Minibinder variants against a bacterial molybdopterin synthase sulfur carrier subunit

The binder covers a surface of the molybdopterin synthase sulfur carrier subunit where strands and their adjoining loops present a mixture of nonpolar and charged side chains. It is an 87-residue minibinder that meets this surface with helices 1 and 3. All structures and binding effects described here are computed, not measured.

Target sequence: MVATLVGRSMMQIEVLLFASLKDLAQADRIAVELPEEASVSDLVEAISEQFPPLADRLPNTRVAVDDRFCSPDDRISAGSEVALIPPVSGG

Starting binder sequence: SKAEQEEINKATEEMVFQLMIPMMQKESAGTVTEAEVKEIEAKAGEIIKTIRKKIKDKELAAKLIARLRKRLREFKEWAAEVRKANQ

On helix 1 of the starting binder, Val16 and Phe17 rest against target Phe18, Ile21 against target Ile85, and Met24 against target Ala64 and the Asp67–Phe69 loop. Binder Glu13, Glu27 and Ser28 make polar contacts with target Lys22, Arg68 and Arg62, respectively. Helix 3 contributes Arg67, Arg71 and Glu74. Each mutant is made from, and compared with, the best design so far, called the incumbent. A mutation is carried forward only where stated.

1. Arg71→Asp replaces a helix 3 residue that hydrogen-bonds to the backbone of target Asp67 and lies against target Asp67 and Arg68, despite sharing the latter's charge. All told, the mutant is predicted to bind more weakly. No reliable pose emerges. Aspartate probably cannot replace the hydrogen bond, and target Asp67 may repel it.

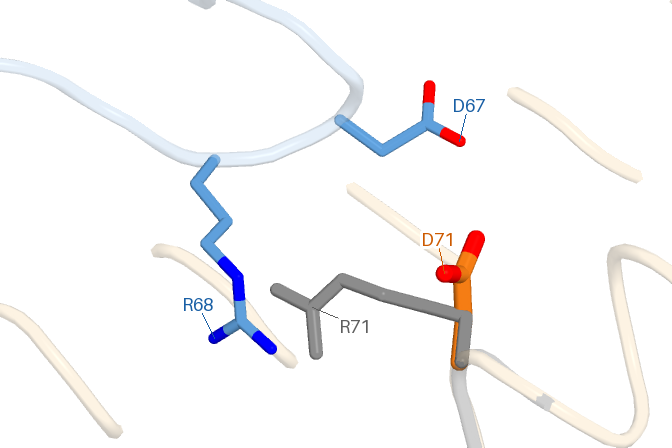
Arg71→Asp on the incumbent's pose beside target Asp67 and Arg68, with the old side chain gray, the new one orange and target residues blue. Only one of the repeated predictions is pictured each time, with dashes for its possible hydrogen bonds; the description keeps to bonds found in a majority of the models.

2. Arg67→Asn changes the helix 3 residue that forms salt bridges with target Asp67 and Glu81. Set against the incumbent, the mutant shows inferior predicted binding. Its placement is uncertain, but a shorter, neutral side chain would be expected to forfeit these bridges.

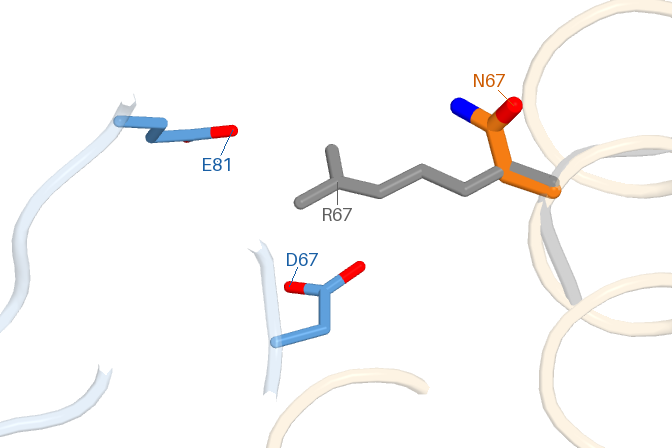
Arg67→Asn on the incumbent's pose, with target Asp67 and Glu81.

3. Arg71→Gly removes the binder side chain that lies along target Asp67 and Arg68. When this mutation is put into the binder, predicted affinity falls. The complex is poorly defined. The arginine's contacts are presumably lost, and glycine may also loosen helix 3.

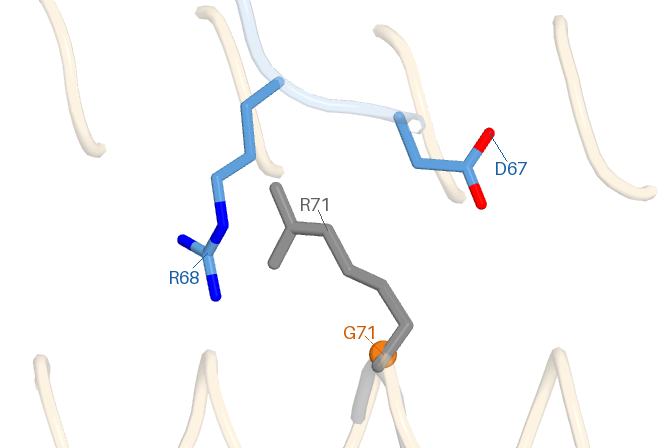
Arg71→Gly on the incumbent's pose, with target Asp67 and Arg68.

4. Met24→Phe alters the helix 1 residue nestled against target Ala64, Asp67, Arg68 and Phe69. Computationally, this binder binds less favorably than the incumbent. It takes up no dependable position, perhaps because a rigid ring cannot follow a contour that flexible methionine can.

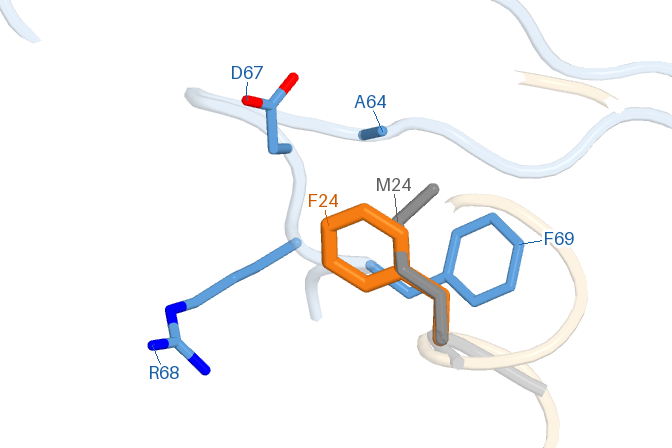
Met24→Phe on the incumbent's pose, with target Ala64, Asp67, Arg68 and Phe69.

5. Met24→Tyr puts a hydroxyl-bearing ring where the same methionine meets target Ala64 and the Asp67–Phe69 loop. For this binder, modelled association is disfavored relative to the incumbent. Its contacts cannot be assigned. That both aromatic replacements fare worse suggests a problem of shape, which a hydroxyl does not relieve.

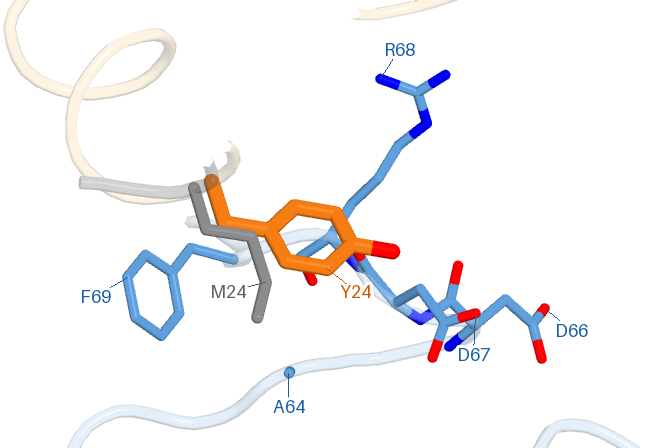
Met24→Tyr on the incumbent's pose, with target Ala64 and Asp66 through Phe69.

6. Arg71→Leu sets a nonpolar side chain where the binder touches target Arg68 and bonds to the backbone of target Asp67. All told, the mutant is expected to bind more weakly. No clear arrangement is obtained. Removing the like charge near target Arg68 apparently does not repay the loss of arginine's reach and hydrogen bonding.

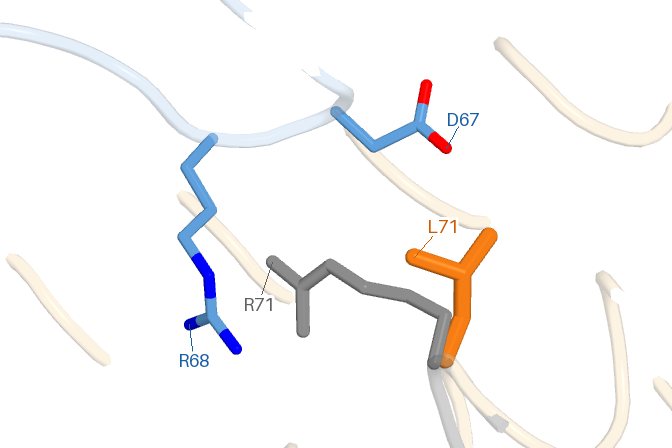
Arg71→Leu on the incumbent's pose, with target Asp67 and Arg68.

7. Glu14→Tyr changes a helix 1 residue that has no consistent contact with the target. Set against the incumbent, the mutant shows far superior predicted binding, and it becomes the new incumbent. Binder Tyr14 hydrogen-bonds to the backbone of target Leu17 and lies against target Leu17, Phe18 and Asp28. The binder shifts, bringing its Phe17 onto target Leu16, Glu81 and Ala83 and breaking the salt bridge from its Glu13 to target Lys22. The gain plausibly reflects both the new seating and a ring that can cover surface while offering a hydrogen bond.

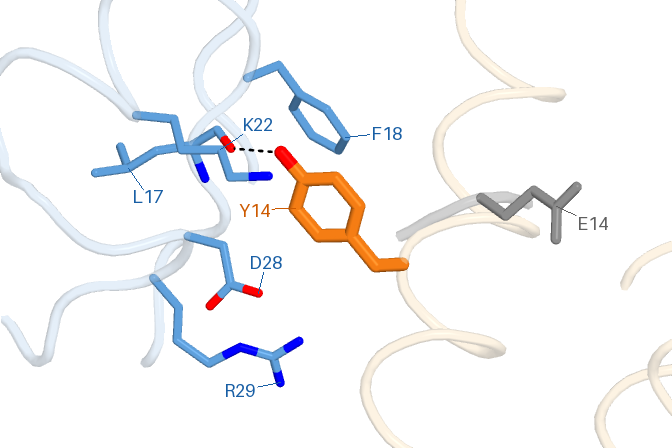
Glu14→Tyr with target Leu17, Phe18, Lys22, Asp28 and Arg29, the previous binder overlaid on the new pose.

8. Tyr14→Ile exchanges the binder ring touching target Leu17, Phe18 and Asp28 for a branched aliphatic group. With this mutation in place, predicted affinity falls sharply. Ile14 finds no lasting partner and the pose moves. Binder Phe17 loses its added contacts, while binder Glu13 again pairs with target Lys22. Hydrophobicity alone seems insufficient without tyrosine's length, ring or hydroxyl.

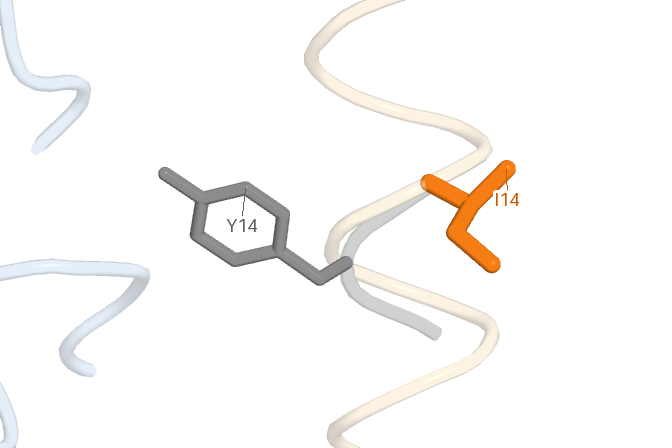
Tyr14→Ile, the previous binder overlaid on the new pose, with no target residue near enough to draw.

9. Ile21→His alters a helix 1 residue seated against target Phe18 and Ile85. Computationally, the mutant binds far less favorably than the incumbent. Its binding mode is unresolved, but a polar imidazole is probably a poor match for this nonpolar patch.

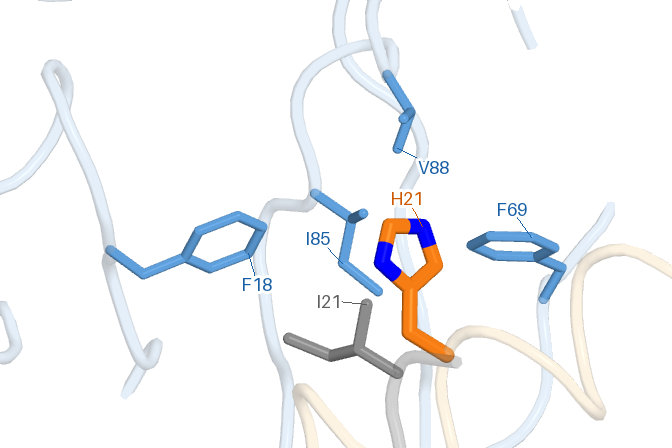
Ile21→His with target Phe18, Phe69, Ile85 and Val88.

10. Lys10→Asp reverses the charge of a helix 1 residue that only grazes target Arg29. For this binder, predicted association is disfavored relative to the incumbent. Asp10 gains a backbone hydrogen bond to target Arg29 and its charge looks complementary, so the contacts do not explain the result.

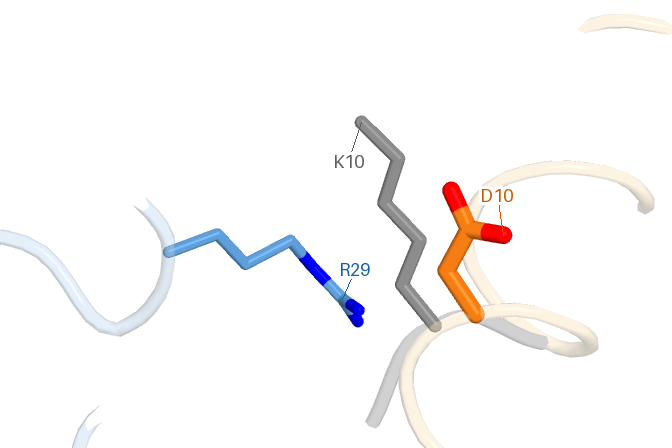
Lys10→Asp with target Arg29.

11. Phe17→Ala trims a helix 1 ring that touches target Leu16, Phe18, Ala64, Glu81 and Ala83. All told, the mutant is predicted to bind more strongly, and the mutation is kept alongside Tyr14. Ala17 touches only target Phe18. Binder Asn9 now meets target Arg29, and binder Glu13 forms a salt bridge with that arginine, though it also nears the like-charged target Asp28. Binder Tyr14 loses its hydrogen bond and its contacts with target Phe18 and Asp28. The smaller residue may let helix 1 settle more comfortably, although this exchange of contacts does not clearly account for the gain.

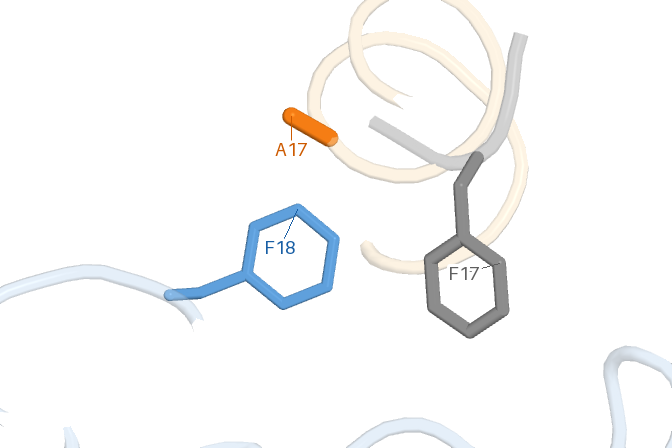
Phe17→Ala with target Phe18, the previous binder overlaid on the new pose.

12. Met20→His replaces a helix 1 residue that leans on target Asp67. Set against the incumbent, the mutant shows far inferior computed binding. His20 keeps that contact and adds a hydrogen bond to the same aspartate, but the pose changes. Binder Tyr14 recovers its earlier contacts, while binder Asn9 and Glu13 leave target Arg29. The new bond may be outweighed by this displacement or by the cost of partly burying a polar ring.

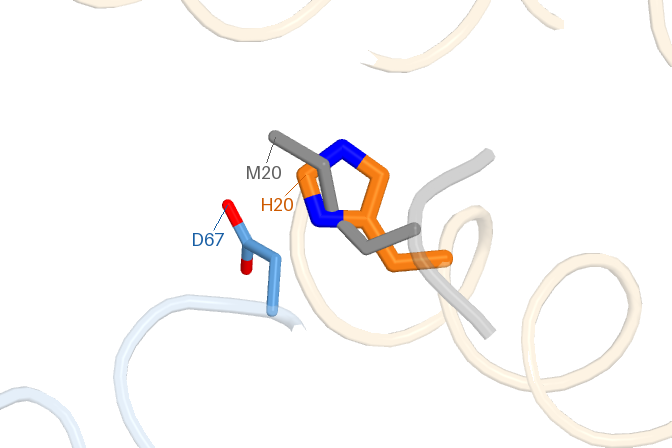
Met20→His with target Asp67.

13. Arg71→Lys keeps the positive charge of the binder residue that touches target Arg68 and bonds to the backbone of target Asp67. When lysine is put here, predicted affinity falls steeply. No trustworthy pose results. Taken with the aspartate, glycine and leucine mutants, this suggests that the site needs the reach and hydrogen-bonding geometry of the guanidinium group, which charge alone does not supply.

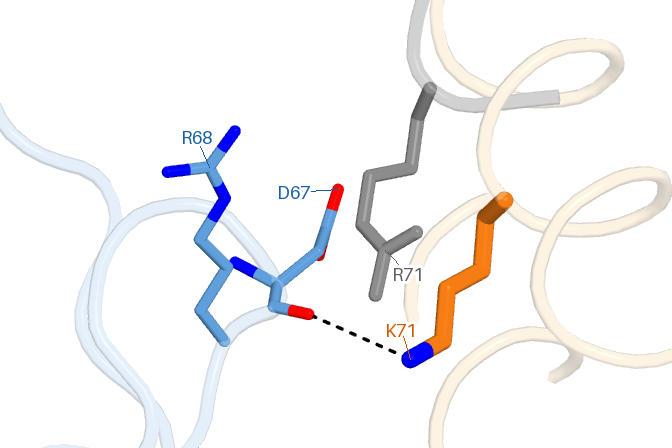
Arg71→Lys with target Asp67 and Arg68.

14. Ile21→Phe enlarges the binder side chain resting on target Phe18 and Ile85. Computationally, the mutant binds much less favorably than the incumbent. It cannot be placed with confidence. Since polar and nonpolar rings both fare badly, the patch probably selects for compact aliphatic shape.

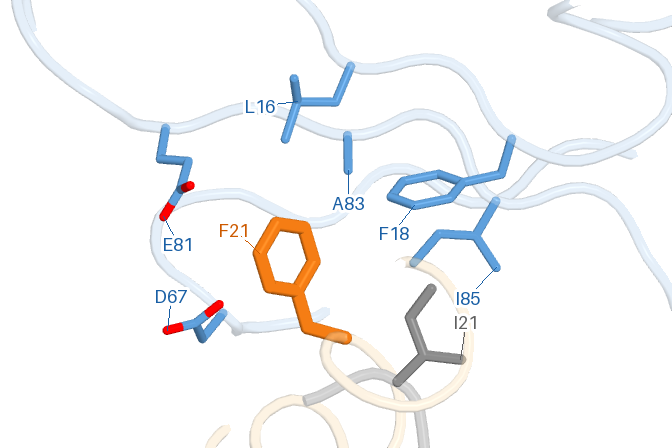
Ile21→Phe with target Leu16, Phe18, Asp67, Glu81, Ala83 and Ile85.

15. Val16→Leu lengthens a helix 1 residue in contact with target Phe18. For this binder, modelled association is disfavored relative to the incumbent. The leucine still meets target Phe18, but farther along the helix binder Ser28 no longer rests on target Phe69. The extra bulk may subtly disturb how the helix lies.

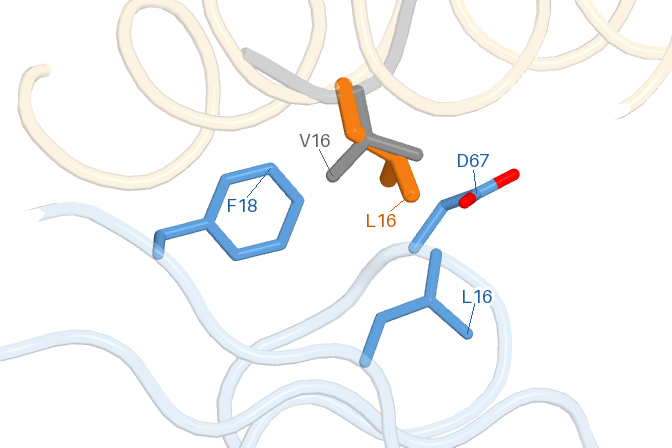
Val16→Leu with target Leu16, Phe18 and Asp67.

16. Arg67→Gln substitutes a neutral amide for the binder arginine paired with target Asp67 and Glu81. All told, the mutant is predicted to bind far more weakly. Its position on the target is undetermined. As with asparagine, the likely cause is the loss of a long, positive side chain between these carboxylates.

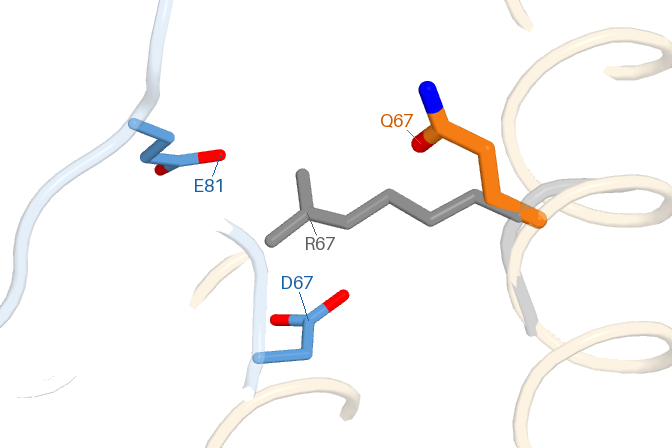
Arg67→Gln on the incumbent's pose, with target Asp67 and Glu81.

17. Thr12→Arg changes a helix 1 residue that just brushes target Glu81. Set against the incumbent, the mutant shows superior predicted binding, and the mutation is retained. Arg12 lies against target Glu81 and forms salt bridges with it and with target Glu14, while binder Glu13 gains contact with target Leu16. Reaching these acidic residues appears to outweigh the nearby positive charge of target Arg29.

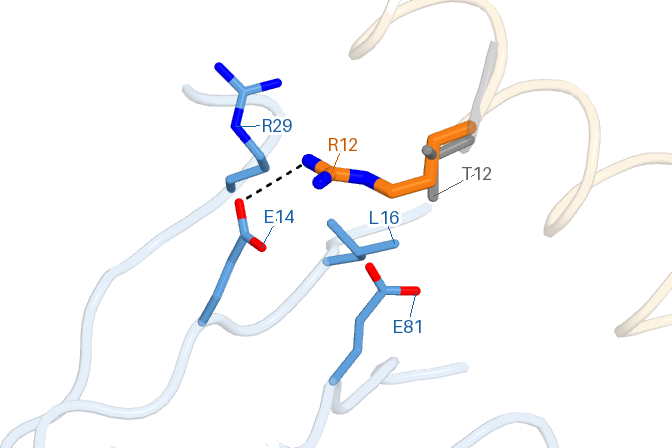
Thr12→Arg with target Glu14, Leu16, Arg29 and Glu81.

The highest-ranked design in the series carries Thr12→Arg, Glu14→Tyr and Phe17→Ala. It is predicted to bind far better than the starting binder, and its interface is modelled with confidence.

Final binder sequence: SKAEQEEINKAREYMVAQLMIPMMQKESAGTVTEAEVKEIEAKAGEIIKTIRKKIKDKELAAKLIARLRKRLREFKEWAAEVRKANQ

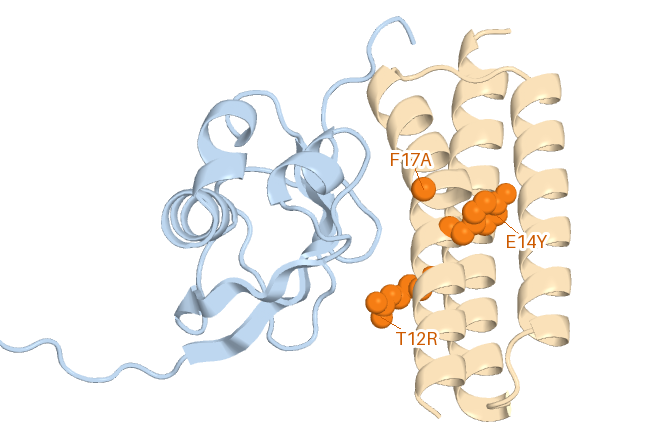
The final complex, with the target pale blue, the binder pale orange and the side chains that differ from the start as orange spheres.

The predictions favor a binder whose helix 1 lays small or flexible nonpolar side chains across the middle of the site. Binder Val16, Ala17 and Ile21 cover target Leu16, Phe18 and Ile85, while binder Met20 and Met24 fit against the target loop around Asp67. Tyrosine is preferred to glutamate or isoleucine at binder position 14. That comparison precedes Phe17→Ala, however, and Tyr14 is not among the main contacts of the final model, so its contribution there is uncertain.

Around this core, the predictions favor arginine at binder position 12 for target Glu14 and Glu81, at position 67 for target Asp67 and Glu81, and at position 71 for the backbone of target Asp67. They disfavor rings at binder positions 17, 20, 21 and 24, leucine at 16, aspartate at 10, neutral amides at 67, and every replacement tried at 71, including lysine.